# Design review: a minibinder for an Orrella DUF1840 protein

The starting design was an 87-residue minibinder modelled against a DUF1840 domain-containing protein from Orrella. All structures and changes in binding described here were predicted, not measured.

Target sequence: MLVTFSSKADMDVMMMEKDARQVLTAAGKITGPEIPERGVFTVEQIDEALHSLQLAIGQESASMDRHPDDQDEDEDDRKPKTKEVVLLAQRASPLMQMMRKSKQANAPVMWETGSGW

Starting design: GIYIVVYPFKVNGKPVFLIAEVDDDKPESVKVELLNKKGEKVDIDILSQTVNPVKDPKEVVLVIFVEIEDKNGKKYKIILVETFPLN

Predicted complex (target, then binder):
């Protein structure tokens, strides 16, 4: 089952449903196994979606999100990223680029599944 | 060994089959073809292909990025993910 992401600001991005489910879940757009046949990240939603994806791939954890009291707790911040996080970052990269371009162009990001059921 | 994986997808509403040939001895060296339902070449150019292996002691996962251009000049990015065990 194919999922196609589109925006006026970038070329279409296509991936299989299993991969799109991981990306859309990490973006905060779905919570269950089903992907809506059609969907949208409105221009107002793009920053939130990018933030959620960045958190899921570990890029936001490198910022000063911790309180000073927490610094002694996690001296193991050198922990390697899991395989799942690395793979998510790679799968999400084309969509994240589409989102950045779409925000700059004030355009939404849309998706549609290939089956139409 | 040589593995062949087939991915059904659509270009301009028409079914197109992406055939990926993977050699598990050289997983970074993936061959990609695009065929119609009859197994004939389609009028779609492959502009680029990037293969990113992600390994751990038990398996390798290939993340394959393919950029294509149809006869009308429309471009698409395709993301494929395949997993192969390591001995």
């Amino acid at each position: 089952m194919l999922v196609t992401f589109s925006s006026k600001a970038d070329m279409d991005v296509m991936m299989m449903e299993k991969d799109a489910r991981q990306v859309l879940t990490a973006a905060g757009k779905i919570t269950g196994p089903e992907i809506p046949e059609r969907g949208v990240f409105t221009v107002e939603q793009i920053d939130e979606a990018l933030h959620s994806l960045q958190l899921a791939i570990g890029q936001e954890s490198a910022s000063m999100d911790r309180h000073p009291d927490d610094q002694d707790e996690d001296e193991d911040d050198r922990k390697p990223k899991t395989k799942e996080v690395v793979l998510l970052a790679q799968r999400a990269s084309p969509l994240m680029q589409m989102m950045r371009k779409s925000k700059q162009a004030n355009a939404p990001v849309m998706w549609e599944t290939g089956s139409g059921w | 060994g040589i593995y062949i994986v087939v991915y059904p997808f659509k270009v301009n509403g028409k079914p197109v089959f992406l055939i990926a040939e993977v050699d598990d001895d050289k997983p970074e060296s993936v061959k990609v073809e695009l065929l119609n339902k009859k197994g004939e070449k389609v009028d779609i150019d492959i502009l680029s292909q990037t293969v990113n292996p992600v390994k751990d002691p038990k398996e390798v996962v290939l993340v394959i990025f393919v950029e294509i251009e149809d006869k009308n000049g429309k471009k698409y990015k395709i993301i494929l993910v395949e997993t192969f065990p390591l001995n």

The binder's sixth strand paired with a target strand through backbone hydrogen bonds to target Asp12 and Met14. Its fourth and fifth strands lay against the target's helical stretch from Lys83 to Pro94, while aromatic side chains on its first strand covered target Leu2, Met14 and Met16.

## 1. Tyr7Arg, Phe9Tyr, Phe65Tyr, Tyr76Ile

All four original residues were aromatic: Tyr7 touched target Met16, Phe9 target Leu2 and Met14, Phe65 target Gln90 and Pro94, and Tyr76 target Asp12 and Met14. Predicted affinity was severely compromised, and the variant could not be placed reliably. Added polarity against hydrophobic surface may have contributed.

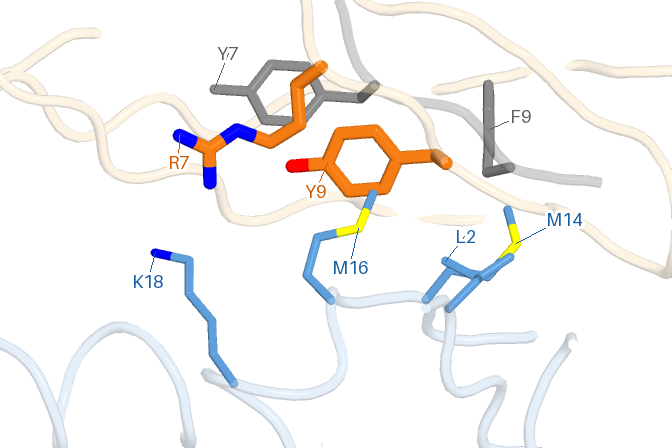
Phe9Tyr and Tyr7Arg overlaid on the earlier pose, with old side chains gray, new ones orange and target Leu2, Met14, Met16 and Lys18 blue. Only one of the repeated predictions is pictured each time, with dashes for its possible hydrogen bonds; some don't hold up in repeat predictions, and the text doesn't count them.

## 2. Lys77Arg

Lys77, on the pairing strand, rested against target Met11 and Val13. The prediction showed neither gain nor loss, so lysine stayed. Arginine kept the backbone pairing and formed a salt bridge with target Asp10, perhaps offset by repulsion from target Lys101.

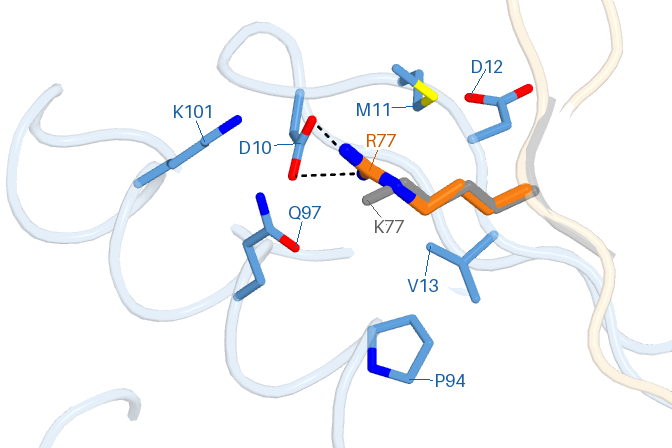
Lys77Arg among target Asp10, Met11, Pro94 and Lys101.

## 3. Glu59Lys, Phe65Ile, Ile78Leu

Glu59 formed a salt bridge with target Lys83, Phe65 covered target Gln90 and Pro94, and Ile78 touched target Met14. Checked in silico, the variant looked like a downgrade. Leu78 preserved its contact, but Lys59 lost the bridge and Ile65 reached only target Pro94; either loss could explain the decline.

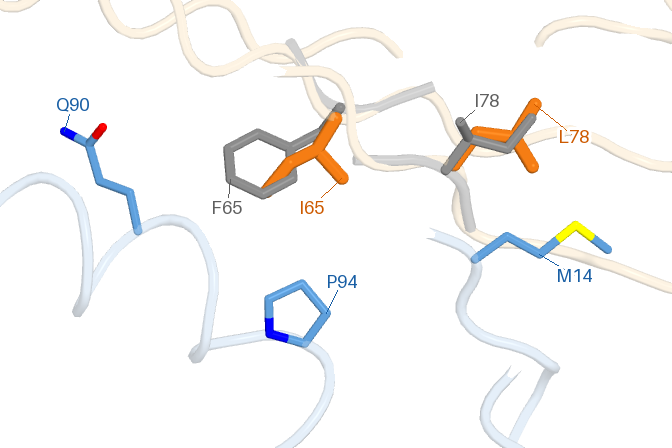
Phe65Ile and Ile78Leu with target Met14, Gln90 and Pro94.

## 4. Val61Ser

Val61, on the fifth strand, leaned against target Lys83 and Leu87. The predicted call was enhanced binding, making this the best design so far. Serine still touched target Leu87 and hydrogen-bonded to target Lys83, suggesting that a small polar group suited this charged neighbourhood.

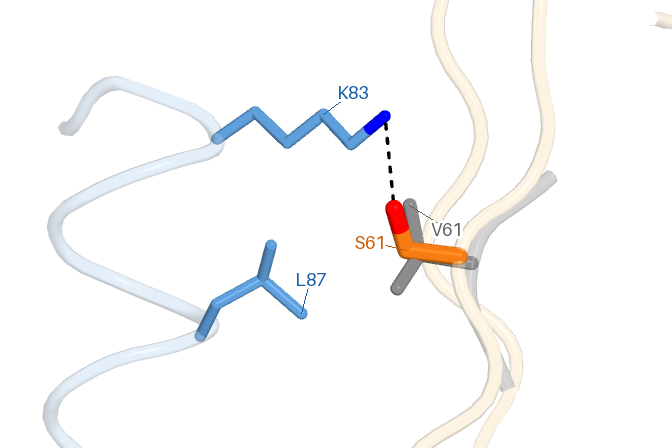
Val61Ser beside target Lys83 and Leu87.

## 5. Val60Tyr, Lys77Arg, Ile79Phe, Val81Ile

Val60 grazed target Lys83. Along the pairing strand, Lys77 contacted target Met11 and Gln97, Ile79 target Met15 and Pro94, and Val81 target Asp19 and Arg91. The result was modelled as a far looser binder than the best design so far. No dependable pose emerged; the bulkier side chains may have crowded the strand pairing.

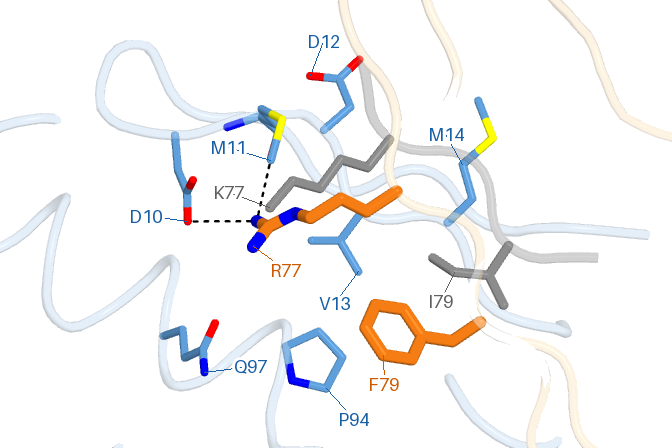
Lys77Arg and Ile79Phe near target Asp10 through Met14, Pro94 and Gln97.

## 6. Pro15Glu, Val54Asn, Tyr76Met, Ile79His

Pro15 touched target Trp117, and Val54 target Lys83, Val86 and Leu87; Tyr76 and Ile79 lay along the target strand. Computed affinity fell sharply, leaving the binding geometry uncertain. Making several hydrophobic contacts polar was a plausible cause.

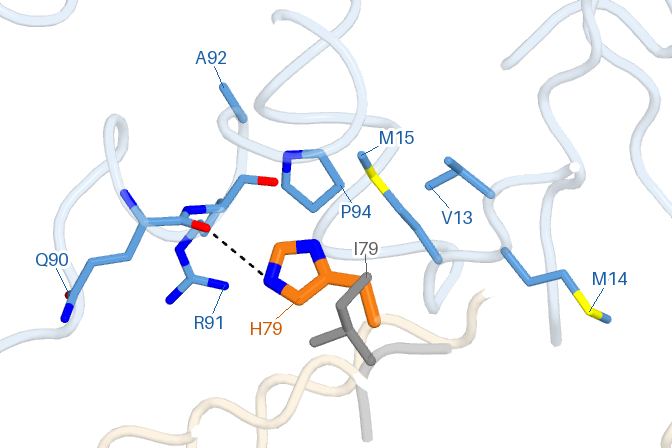
Ile79His among target Val13, Met15, Arg91 and Pro94.

## 7. Lys26Asp

Lys26 sat in a loop without lasting target contact. The variant brought no predicted gain or loss and was set aside. Aspartate also found no partner, which probably explains why the charge reversal mattered little.

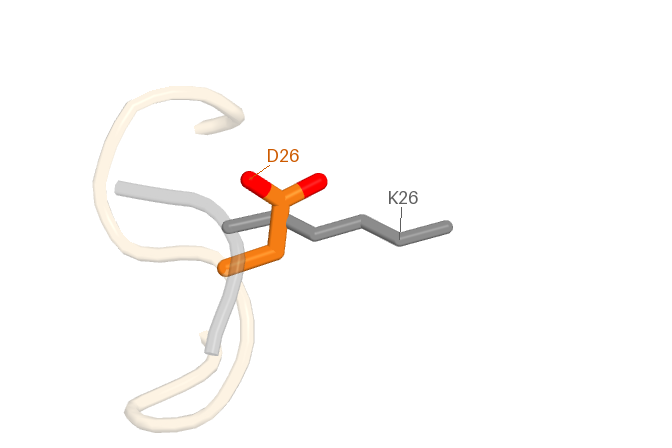
Lys26Asp, with no target residue near enough to draw.

## 8. Tyr7Phe, Lys77Ile, Val81Leu

Tyr7 touched target Met16, Lys77 target Met11 and Gln97, and Val81 target Asp19 and Arg91. In silico this looked like an upgrade, and all three replacements were carried forward. Phe7 additionally reached target Leu2, Ile77 fitted against target Met11, Val13 and Pro94, and Leu81 reached target Leu87. Binder Lys75 also gained a backbone hydrogen bond with target Asp12. Fuller hydrophobic packing and extended pairing probably helped, though no replacement was tested alone.

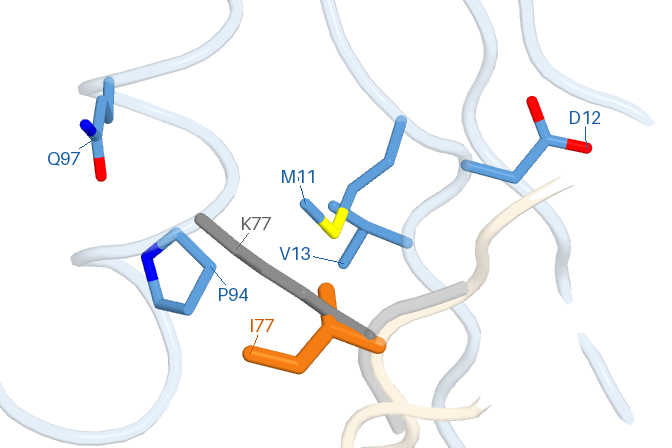
Lys77Ile with target Met11, Val13, Pro94 and Gln97.

## 9. Asn52Gln, Val54Ile, Glu59Met, Lys74Ala

Asn52 touched target Gln90, and Val54 target Lys83 and Leu87. Glu59 and Lys74 formed salt bridges with target Lys83 and Asp12, respectively. The predicted call was greatly reduced binding. The complex was too uncertain to interpret, but removing both charges was a likely contributor.

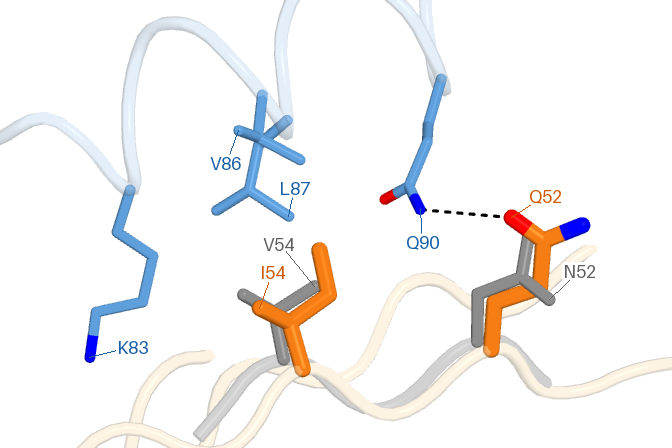
Val54Ile and Asn52Gln beside target Lys83, Val86, Leu87 and Gln90.

## 10. Pro8Leu, Lys10Arg, Tyr76Ile, Ile78Val

Pro8 rested on target Trp117, Lys10 brushed the same terminal loop, and Tyr76 and Ile78 flanked target Met14. This variant was predicted to bind far more loosely than the best design so far. It had no trustworthy placement, so reduced cover of target Met14 remained only a possible explanation.

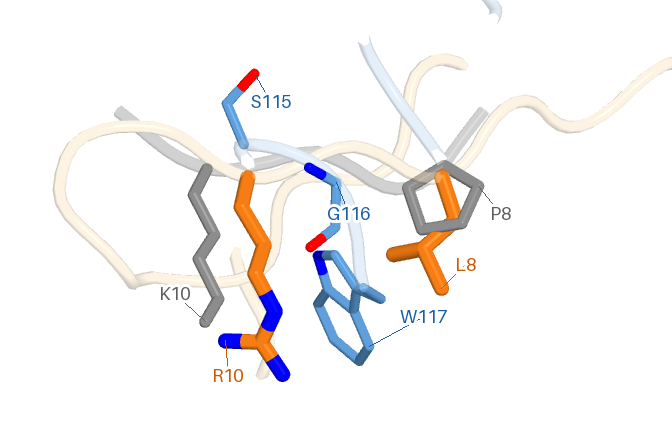
Lys10Arg and Pro8Leu overlaid on the earlier pose near target Ser115, Gly116 and Trp117.

## 11. Lys10Tyr, Phe17Gln, Leu81Phe

Lys10 skimmed the target's terminal loop, Phe17 touched target Trp117, and Leu81 lay against target Leu87 and Arg91. Predicted affinity was essentially unaltered, and nothing was retained. Tyr10 settled against target Gly116 and Trp117, Gln17 kept the tryptophan contact, and Phe81 added target Asp19. The contacts did not explain why this extra packing brought no benefit.

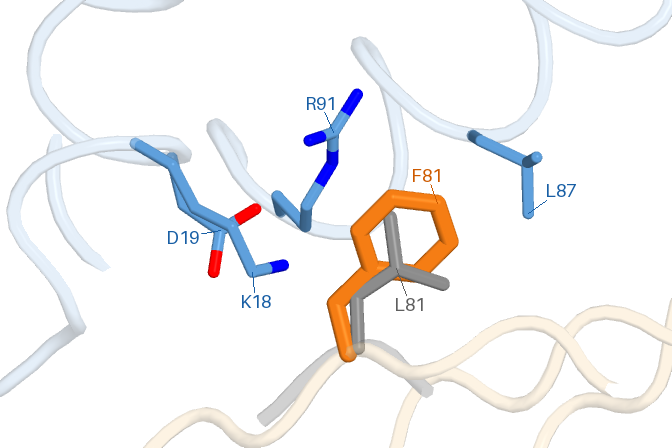
Leu81Phe among target Lys18, Asp19, Leu87 and Arg91.

## 12. Asn52Val, Ile64Leu, Ile79Val, Leu80Asp

Asn52 touched target Gln90, and Ile79 target Val13, Met15, Arg91 and Pro94; Ile64 and Leu80 had no consistent target partners. The variant was a keeper, predicted to bind better, and all four replacements went forward. Asp80 formed a salt bridge with target Lys18, despite nearby target Asp19. Val52 kept its contact, Val79 gave up only target Val13, and Leu64 remained uninvolved. The new bridge was a plausible source of the gain, but was not isolated.

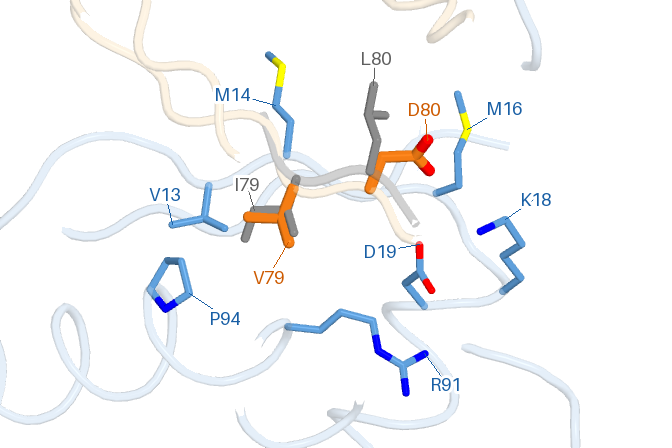
Ile79Val and Leu80Asp with target Val13, Lys18, Asp19, Arg91 and Pro94.

## 13. Pro8Ile, Phe9Lys, Asp56Ala, Lys74Met

Pro8 touched target Met16 and Trp117, and Phe9 target Leu2 and Met14. Asp56 and Lys74 bridged to target Lys83 and Asp12, respectively. The in silico check indicated a large downgrade, without a credible pose. Losing those bridges while putting a charge on hydrophobic surface probably hurt.

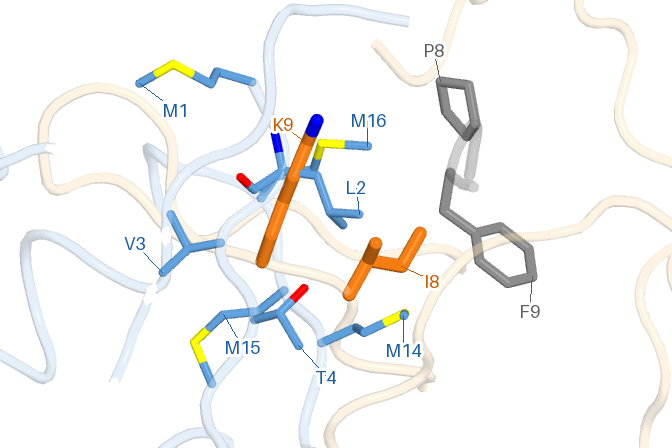
Phe9Lys and Pro8Ile overlaid on the earlier pose near target Leu2, Met14 and Met16.

## 14. Ser61Pro, Glu67Gln, Lys75Leu, Leu81Ile

Ser61 hydrogen-bonded to target Lys83, Glu67 and Lys75 touched target Met11, and Leu81 met target Leu87 and Arg91. The predicted call was much weaker binding, with no reliable arrangement of the partners. Proline lacks both serine's hydroxyl and a backbone NH and may have disrupted the fifth strand, although the other replacements could also have contributed.

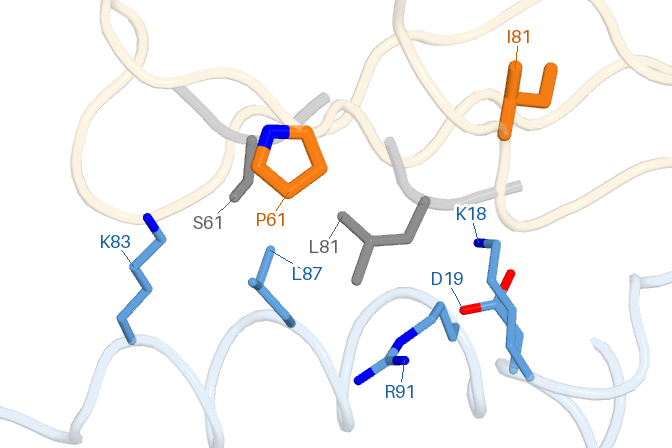
Leu81Ile and Ser61Pro overlaid on the earlier pose near target Lys18, Lys83, Leu87 and Arg91.

## 15. Phe7Ile, Pro15Leu, Phe65Thr, Asp80Leu

Phe7 covered target Leu2, Met15 and Met16, Pro15 target Trp117, and Phe65 target Gln90 and Pro94; Asp80 bridged to target Lys18. The resulting binder was modelled as far looser than the best design so far. Leu15 kept its contact, but Ile7, Thr65 and Leu80 scarcely reached the target. Lost aromatic packing and the missing bridge offered likely explanations.

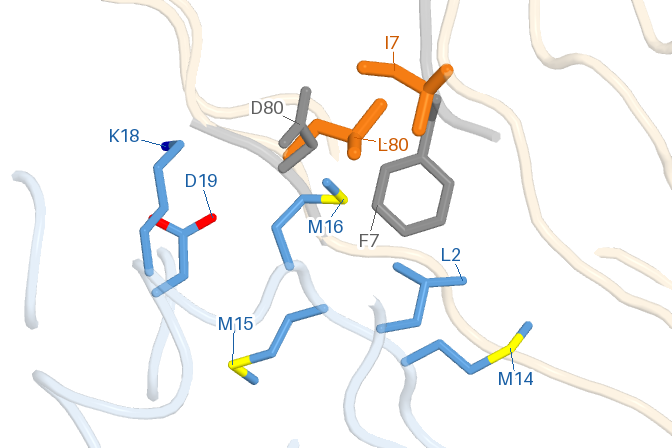
Phe7Ile and Asp80Leu with target Leu2, Met15, Met16 and Lys18.

## 16. Pro15Ala

Pro15, on the second strand, rested against target Trp117. Computed affinity was about unchanged, so proline stayed. Alanine held the same contact, suggesting that the proline ring was dispensable.

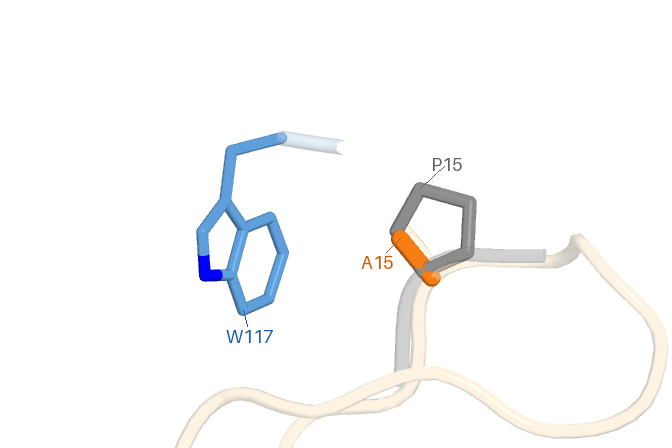
Pro15Ala beside target Trp117.

## 17. Pro15Ala, Glu59Gln, Val63Asn

Pro15 touched target Trp117, Glu59 paired with target Lys83, and Val63 lay against target Gln90. This variant was one to drop, predicted to bind far worse. Gln59 lost the salt bridge, while Asn63 gained a hydrogen bond to target Gln90. Since Pro15Ala alone had been neutral, suspicion fell on the lost charge or on asparagine, a poorer strand former than valine.

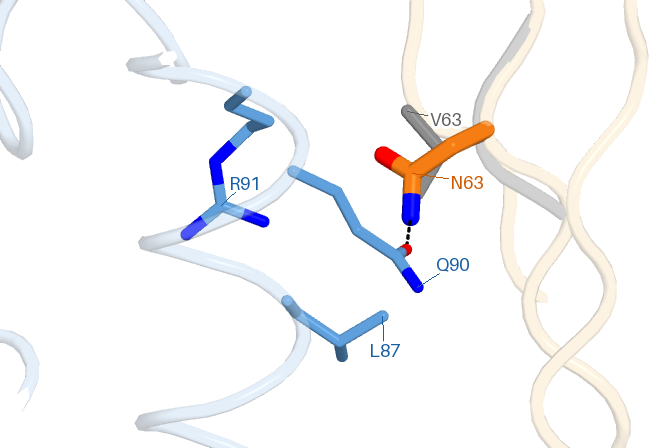
Val63Asn near target Leu87, Gln90 and Arg91.

## 18. Tyr76Arg

Tyr76, on the pairing strand, touched target Asp12 and Met14. Checked in silico, the replacement looked like a wash and was not kept. Arginine still lay against target Met14, its long aliphatic stem perhaps substituting for the ring.

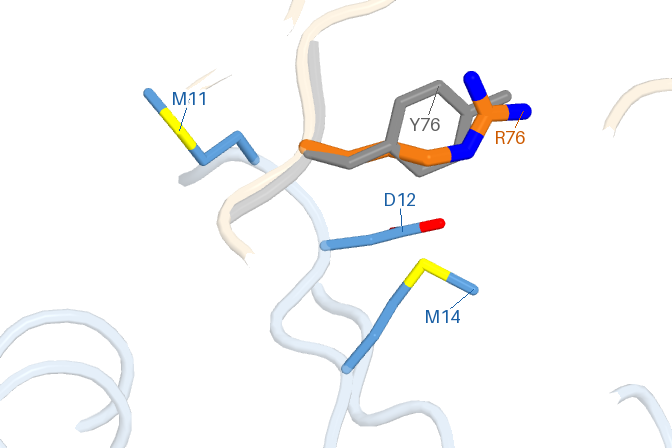
Tyr76Arg with target Met11, Asp12 and Met14.

## What this target wants from a binder

The best design overall was variant 12, predicted to bind far better than the start, with a confidently modelled interface. It carried Tyr7Phe, Asn52Val, Val61Ser, Ile64Leu, Lys77Ile, Ile79Val, Leu80Asp and Val81Leu.

Final design: GIYIVVFPFKVNGKPVFLIAEVDDDKPESVKVELLNKKGEKVDIDILSQTVVPVKDPKEVSLVLFVEIEDKNGKKYIIVDLETFPLN

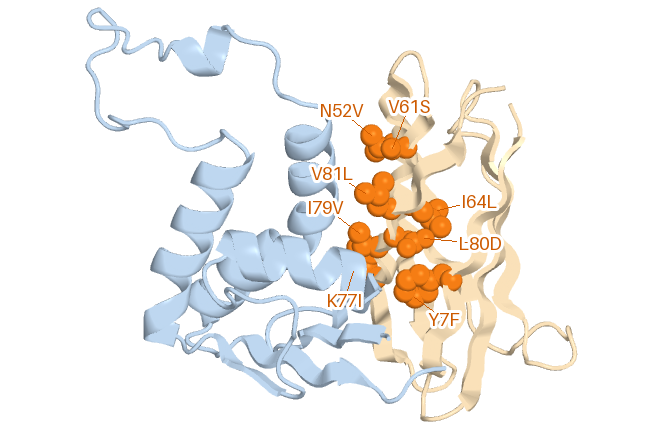
The final complex, with the target pale blue, the binder pale orange and side chains that differ from the start as orange spheres.

The predictions favored a binder strand paired with target Asp12 and Met14, with aliphatic side chains at binder positions 77, 79 and 81 packing between the target's strand and helical surface. They also favored phenylalanines at binder positions 7 and 9 over target Leu2 and the nearby methionines, and at 65 over target Pro94. The preferred polar contacts were binder Asp56, Glu59 and Ser61 around target Lys83, binder Lys74 opposite target Asp12, and binder Asp80 opposite target Lys18.

The predictions disfavored variants that removed those salt bridges, shrank or charged those phenylalanines, or introduced an aromatic ring at binder position 79 or proline at 61. These cautions came from combined replacements, so individual blame remained uncertain; among the predicted gains, only Val61Ser was isolated.